# Fitting a helical minibinder to a restriction endonuclease S subunit

The surface covered by this binder is a largely hydrophobic patch of strands, bordered by helices and loops. It belongs to the target, restriction endonuclease subunit S from Staphylococcus argenteus. The 73-residue minibinder lay across it using mainly its first and third helices.

Target sequence, possibly a single domain of the protein: MNSLKNIADIRTGYAFKSSEYIYSSKLSVLRTLNISKTSCLIERNNLKFVSNDYINIPKYNKYSLEIFDTLLVTVGGSIGNIGIITESNLPSLQNQNMWRFRTLNSKINNPLIYNIIKM

Starting binder: SGKEYFKRMLKALESVKHAKNKKEKLKRLDKAMEIYEELIEELGDTEEEKLLRELAEFYLVILKVWKETVENN

The two are predicted to dock like this:
């Protein structure tokens, strides 16, 4: 149990209200339905967006996702489903009903890792 | 190459998602952990490989939590 905490930072997301969504922006909110049932990648269809200004507001910015963050669904019929954040999913904020696993060991924006995932 | 290692890591995870029932899903989770353990041993000491090893160890944590979640549901 303690060894798991030494490797990964695990956080819950924020309960965005439907009234916060706007038609389109650069900043998406990743929800449980965006996690593919068949691949470990995040599906880009049916995305929800919030104001780009949210990135400048500390209480929302702390839910920002990073490359290689992994989401695990904790509520509902898709409990245990996972999705891996890649460059194409950013910038984005973590919605509720999922855990986010982030590595504690190194910065994920290392150029070598970026080139590996750009398949 | 790093891309080949990463593709193997993703395919192991995706195999779990294609399982048809809980028993098969748990079996594939155990297999995925074995594949990741083998990858950790196979990776060398270049900077790219060191980062991939850290990533593989991180996903082993996720695989353990994933298995517990499946077992309990």
């Amino acid at each position: 149990m303690n060894s798991l905490k030494n490797i990964a930072d695990i956080r819950t997301g924020y309960a965005f209200k439907s009234s916060e969504y706007i038609y389109s922006s650069k900043l998406s909110v990743l929800r449980t339905l965006n996690i593919s049932k068949t691949s470990c990648l995040i599906e880009r269809n049916n995305l929800k967006f919030v104001s780009n200004d949210y990135i400048n507001i500390p209480k929302y910015n702390k839910y920002s996702l990073e490359i290689f963050d992994t989401l695990l669904v904790t509520v509902g019929g898709s409990i245990g489903n996972i999705g891996i954040i890649t460059e194409s999913n950013l910038p984005s904020l973590q919605n509720q009903n999922m855990w986010r696993f982030r590595t504690l060991n190194s910065k994920i924006n290392n150029p070598l890792i970026y080139n590996i995932i750009k398949m | 190459s790093g891309k080949e290692y990463f593709k193997r890591m993703l395919k192991a995870l995706e195999s779990v998602k294609h399982a048809k029932n809980k028993k098969e899903k748990l079996k594939r989770l155990d297999k995925a952990m074995e594949i990741y353990e083998e990858l950790i041993e196979e990776l060398g000491d270049t900077e790219e490989e060191k980062l991939l090893r850290e990533l593989a160890e991180f996903y082993l944590v996720i695989l353990k939590v994933w298995k517990e979640t499946v077992e309990n549901n």

None of these binders was made or assayed; all structures and binding effects are predictions. Each variant was built from the working design, the best so far, and compared with it. Mutations were kept only when a variant ranked better.

## The target's polar loop and neighboring strands

Mutating Lys17 to Trp, in the binder's first helix, gave a predicted loss. The lysine had hydrogen-bonded to target Asn81 and to the backbone of target Ser36, Ser39 and Ile82. Tryptophan kept only the Ser39 bond, and binder Leu13 and Glu14 lost their packing against the same loop. The rigid ring probably fitted poorly where a flexible chain had reached in.

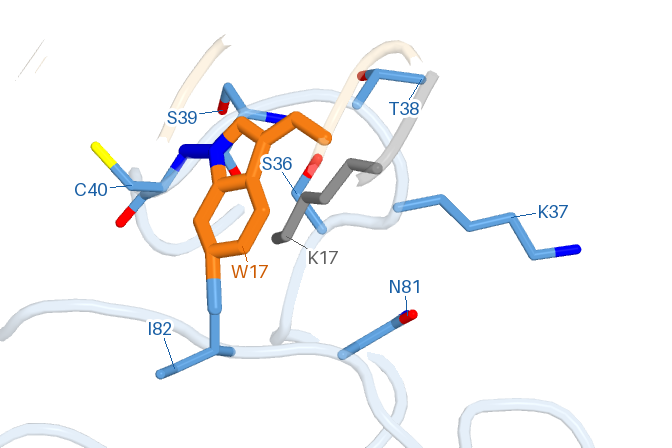
Binder Lys17 to Trp beside target Ser36 to Cys40, Asn81 and Ile82, with the old side chain gray, the new one orange and target residues blue. In every panel, a dashed line is a polar contact in that particular model; the discussion ignores those that don't recur across predictions.

Trp66 to Ile, in the third helix, left the ranking about the same. Isoleucine gave up packing and a backbone hydrogen bond at target Gly80, but still touched target Ile82 and added Leu72. One set of contacts may have compensated for the other.

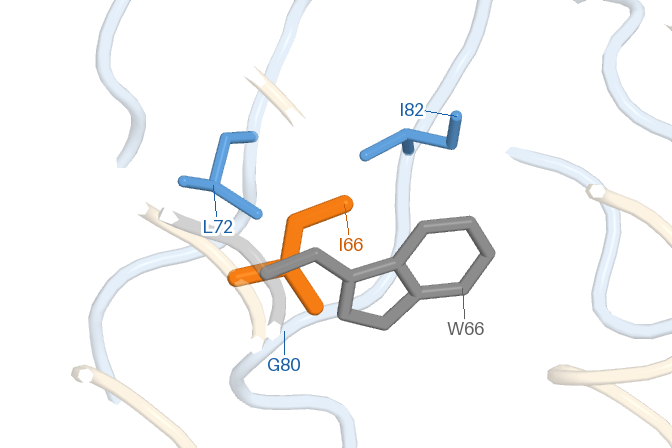
Binder Trp66 to Ile with target Leu72, Gly80 and Ile82.

## The central strands and their flanking helices

The predicted effect of Lys64 to Met was neutral. On the third helix, the lysine had only grazed target Leu4, whereas methionine rested against it. Binder Leu55 meanwhile lost contact with target Phe68, perhaps cancelling any benefit.

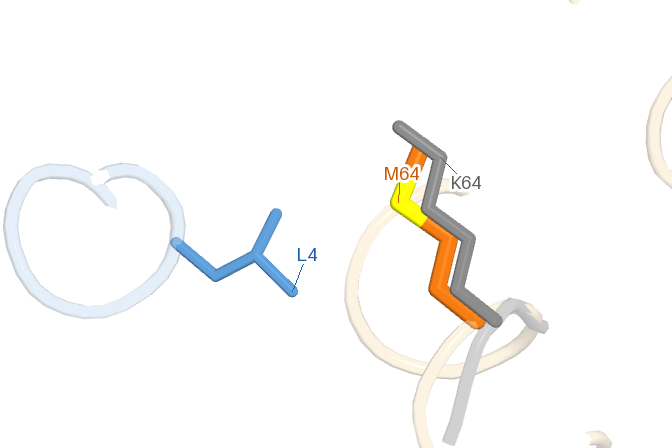
Binder Lys64 to Met near target Leu4.

A variant combining His18 to Thr in the first helix with Ile62 to Tyr in the third ranked worse. His18 had touched target Thr38, and Ile62 had sat on target Thr70 and Phe101 in the strands. The new binder could not be placed reliably. Crowding by tyrosine is plausible, but the effects of the two mutations could not be separated.

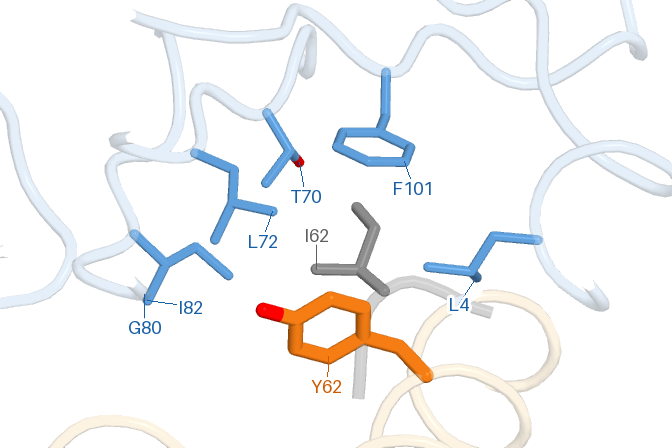
Binder Ile62 to Tyr among target residues including Thr70, Leu72 and Phe101.

Changing Glu57 to Ala made little predicted difference. This third-helix glutamate had only brushed target Ile7, and alanine made no consistent contact, so there was apparently little to lose.

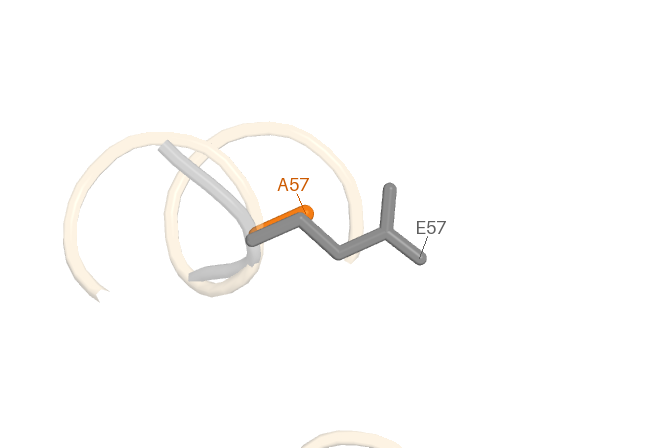
Binder Glu57 to Ala, with no target residue near enough to draw.

Leu51 to Met, earlier in that helix, also ranked about level. Both side chains lay against target Asn110, Leu112 and Ile113, although binder Leu55 lost its contact with target Phe68. The site seemed to accept either of these similarly sized nonpolar residues.

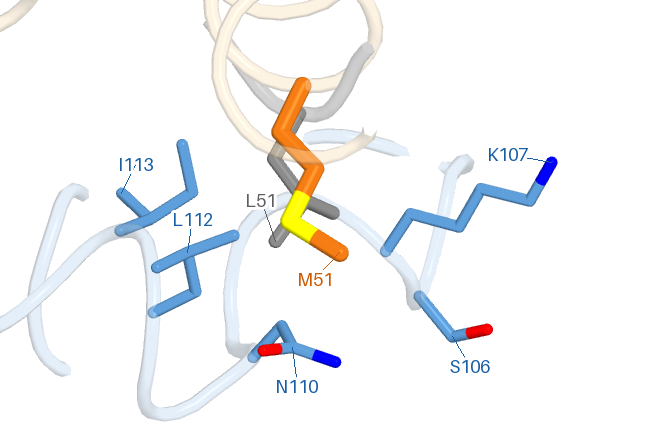
Binder Leu51 to Met near target Asn110, Leu112 and Ile113.

## The loops at the rim

Thr69 to Val, near the end of the third helix, produced a predicted gain and entered the working design. Both residues touched Ile79 in a target loop. Valine has nearly the shape of threonine, with a methyl in place of the hydroxyl, and probably suited this hydrophobic neighbor better because it had no polar group to strip of water.

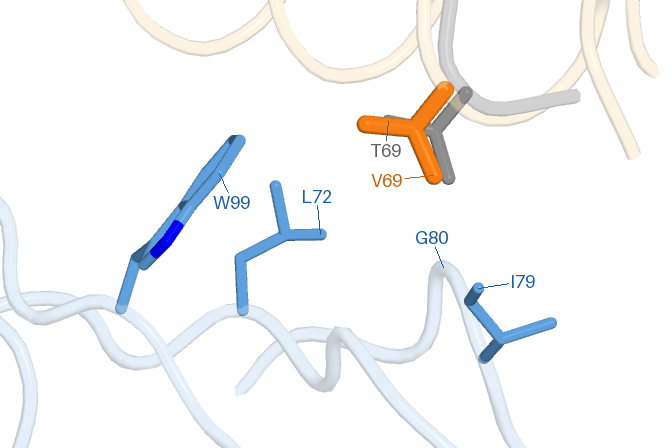
Binder Thr69 to Val with target Leu72, Ile79, Gly80 and Trp99.

Lys17 to Trp, repeated with Val69 in place, ranked far worse. The lysine had still held its hydrogen bonds around target Ser39 and Asn81, while the variant had no dependable binding position. This again suggested that the loop could not comfortably accommodate an indole ring.

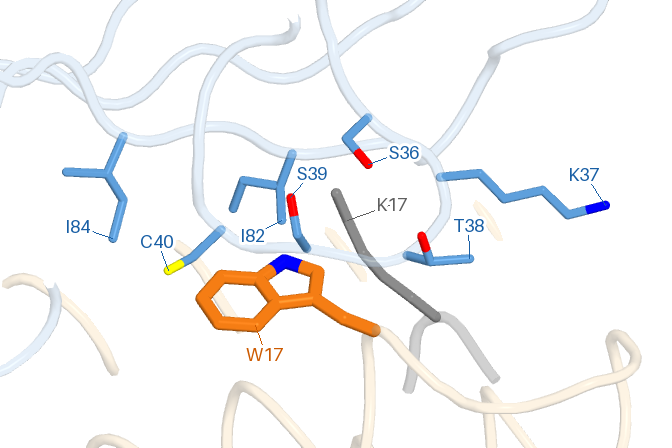
Binder Lys17 to Trp beside target Ser36 to Cys40, Ile82 and Ile84.

## From the central strands to the first helix's contacts

For Ile62 to Val the predicted effect was positive, and the mutation was kept. Valine, shorter by one carbon, stayed on target Phe101 but in this model no longer reached Thr70. Elsewhere, binder Phe6 gained contact with target Phe68. A smaller side chain may have let the helix settle more comfortably on the strands.

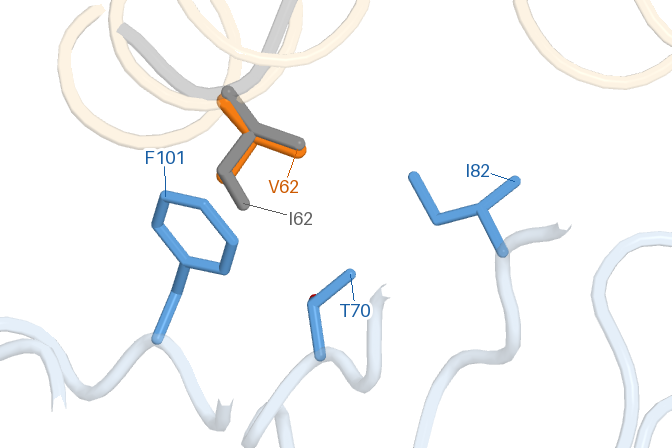
Binder Ile62 to Val with target Thr70, Ile82 and Phe101.

Phe6 to Tyr, in the first helix, ranked better and joined Val62 and Val69 in the working design. Tyrosine retained target Ile116 and Ile117 but lost Phe68 and Met119, and binder Lys17 stopped packing against target Ile82. The added hydroxyl made no hydrogen bond to the target, and the contacts did not explain the gain.

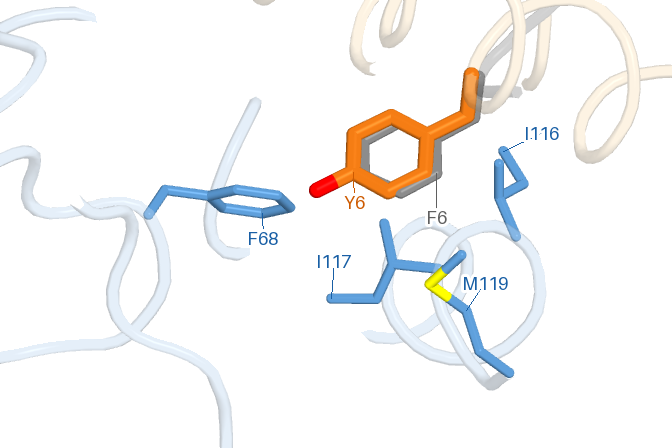
Binder Phe6 to Tyr with target Phe68, Ile116, Ile117 and Met119.

Together, Lys11 to Glu and Lys17 to Ala had a neutral predicted effect. Position 11 of the first helix had no lasting target contact with either charge. Ala17 still touched target Ser39 but made none of the lysine's hydrogen bonds, and binder His18 shifted from target Thr38 to Ser39. Those bonds seemed dispensable, unless the other mutation masked their loss.

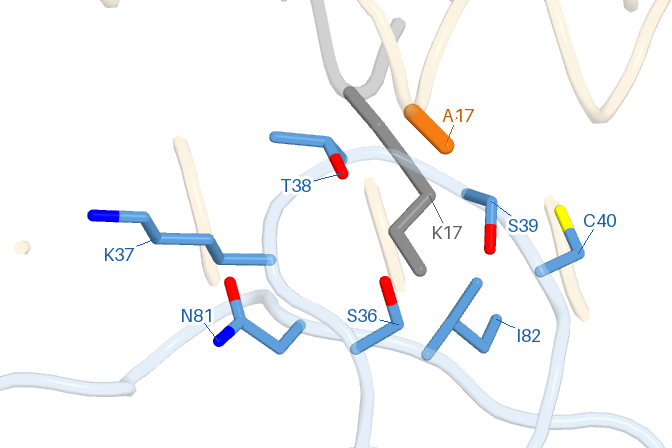
Binder Lys17 to Ala beside target Ser36 to Cys40, Asn81 and Ile82.

Shortening Val61 to Ala in the third helix brought a predicted loss. Valine had covered both Leu4 and Ile7 on a target helix, and alanine reached only Ile7. Binder Val65 picked up target Leu4 and binder Leu55 gained target Ile113, but Val62 lost target Thr70. The rearranged packing apparently could not replace the missing methyl groups.

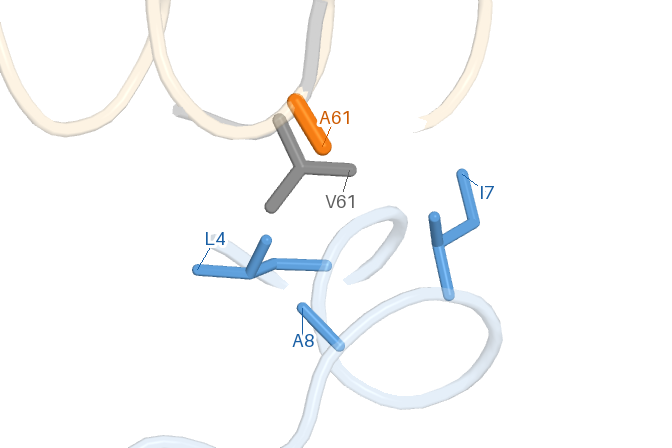
Binder Val61 to Ala with target Leu4, Ile7 and Ala8.

On its own, Lys17 to Ala ranked about the same as the working design. Alanine again kept contact with target Ser39 and gave up the hydrogen bonds. A lysine pays to shed water and hold its long chain still, which may have offset what those bonds provided. The earlier tryptophan results therefore more likely reflected bulk than lost bonding.

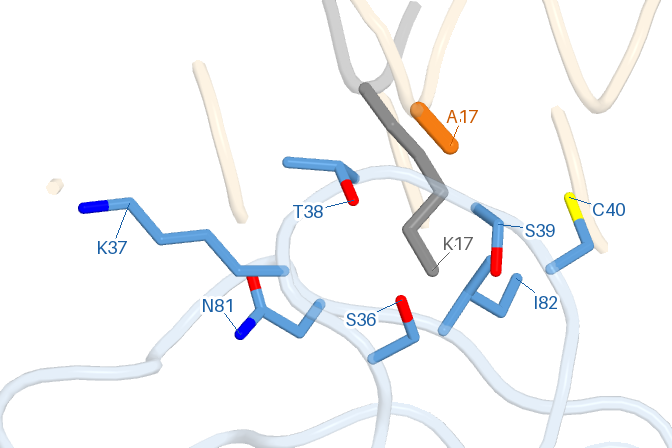
Binder Lys17 to Ala near target residues including Ser39, Asn81 and Ile82.

## The target's strand backbone and the length of the third helix

Pairing Lys17 to Ala with Phe58 to Tyr gave a predicted gain, and both mutations were carried forward. In the third helix, Tyr58 lost target Ile7 but kept the ring's packing against Ala8, Phe101, Arg102 and Thr103. It added hydrogen bonds to the backbone of target Phe68, Thr70 and Phe101, and to the Thr70 side chain. Ala17 simply rested on target Ser39. Because alanine alone had been neutral, the tyrosine probably supplied the gain, its hydroxyl finding polar partners beside an already seated ring.

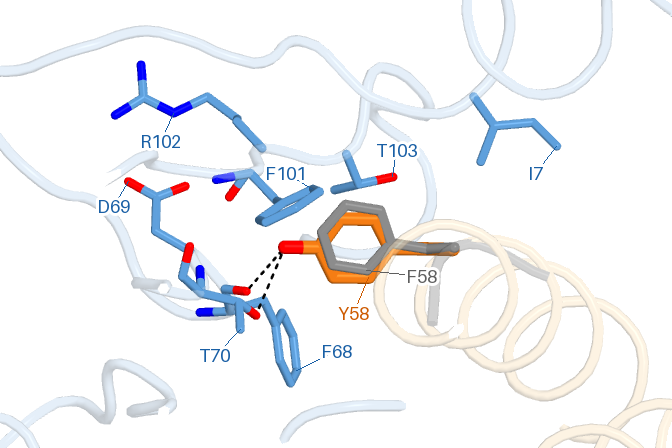
Binder Phe58 to Tyr among target residues including Phe68, Thr70 and Phe101.

The predicted effect of Leu51 to Lys with Tyr58 to Trp was strongly negative. Leu51 had lain against target Lys107, Asn110, Leu112 and Ile113, while Tyr58 had bonded to the strands. No trustworthy arrangement emerged for the variant. Lysine would bring positive charge near target Lys107 and nonpolar side chains, and tryptophan is bulkier than tyrosine and lacks its hydroxyl. Either or both could have been responsible.

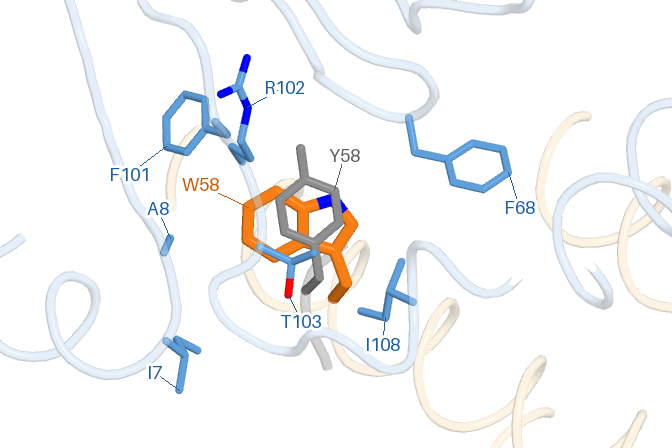
Binder Tyr58 to Trp near target residues including Phe68, Phe101 and Thr103.

Val69 to Glu caused a large predicted loss. Valine had by now been packing against target Leu72. With glutamate, the binder adopted a different pose, in which the new residue formed a salt bridge with target Lys107. The original hydrophobic site probably could not accept a charge, and a salt bridge elsewhere did not appear to compensate.

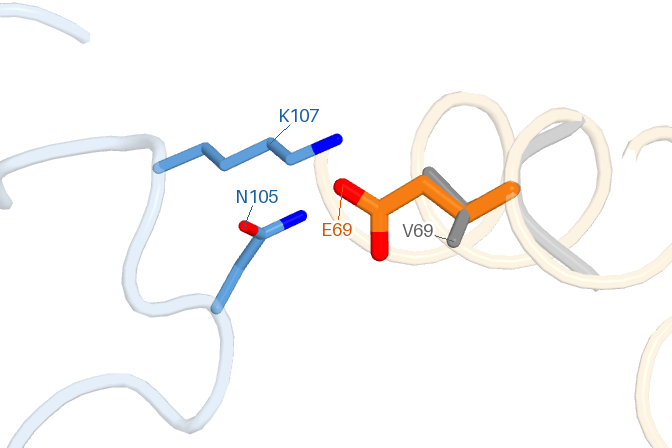
Binder Val69 to Glu near target Asn105 and Lys107, with the old binder laid onto the new pose.

With Val62 to Leu, the design ranked far worse. Leucine touched the same target residues, Thr70 and Phe101, but binder Tyr58 lost its hydrogen bonds to Thr70 and binder Val61 lost target Ala8. Position 62 lies one helical turn from Tyr58, so the longer, differently branched side chain may have pushed its neighbors out of place.

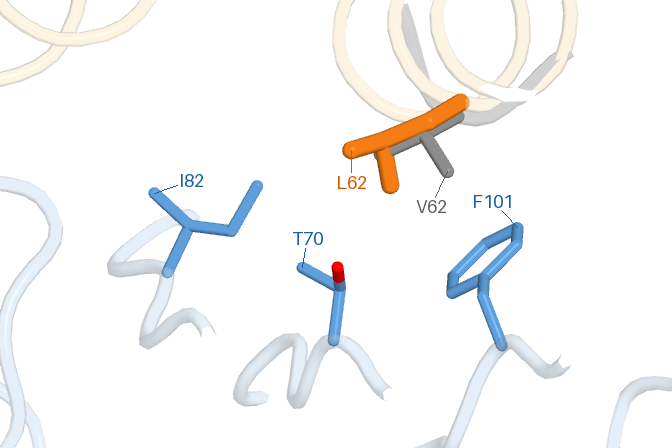
Binder Val62 to Leu with target Thr70, Ile82 and Phe101.

Back on the first helix, Leu13 to Phe left the ranking essentially unchanged. Leucine had scarcely reached target Cys40 and Ile84, whereas phenylalanine packed against both, and binder Glu14 gained a hydrogen bond to target Ser39. Losses on the third helix may have balanced this: Tyr58 gave up its bond to the target Thr70 backbone, Tyr59 left target Ile84, and Val61 left target Ala8.

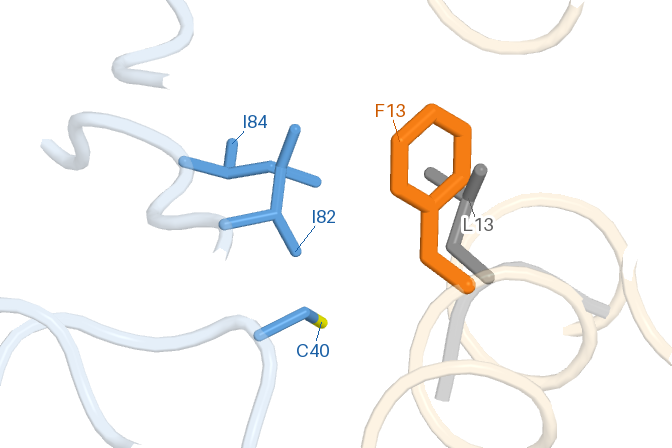
Binder Leu13 to Phe with target Cys40, Ile82 and Ile84.

## The interface as a whole

The best design carried Phe6 to Tyr, Lys17 to Ala, Phe58 to Tyr, Ile62 to Val and Thr69 to Val. It ranked far better than the starting binder, and its interface was predicted with confidence.

Final binder: SGKEYYKRMLKALESVAHAKNKKEKLKRLDKAMEIYEELIEELGDTEEEKLLRELAEYYLVVLKVWKEVVENN

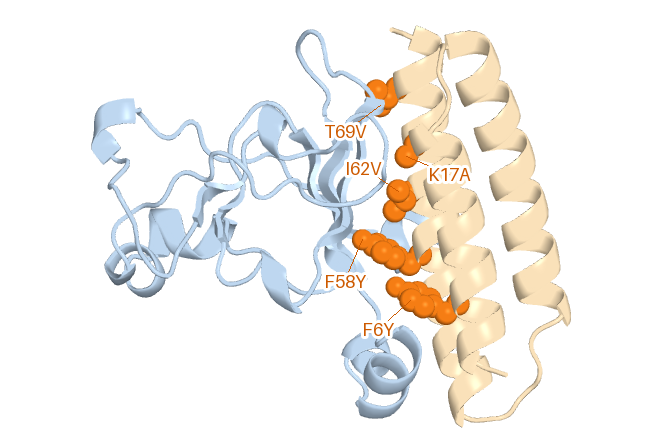
The final complex, with the target pale blue, the binder pale orange and side chains that differ from the start shown as orange spheres.

The predictions favor a binder whose third helix fits closely over the target's strands. On that helix they favor tyrosine at 58, for both ring packing and hydrogen bonds, and compact valines at 61, 62 and 69. Position 51 accepted leucine or methionine, and position 66 tryptophan or isoleucine. On the first helix, tyrosine was preferred at 6, against target Ile116 and Ile117, while alanine served as well as lysine at 17.

The predictions disfavor tryptophan at binder position 17, alanine at 61, leucine at 62 and glutamate at 69. Tyrosine at 62, lysine at 51 and tryptophan at 58 are also suspect, although each appeared only alongside another mutation. Extra contacts at the margins brought no predicted gain, and the models mostly rewarded matching size and polarity at positions already touching the target.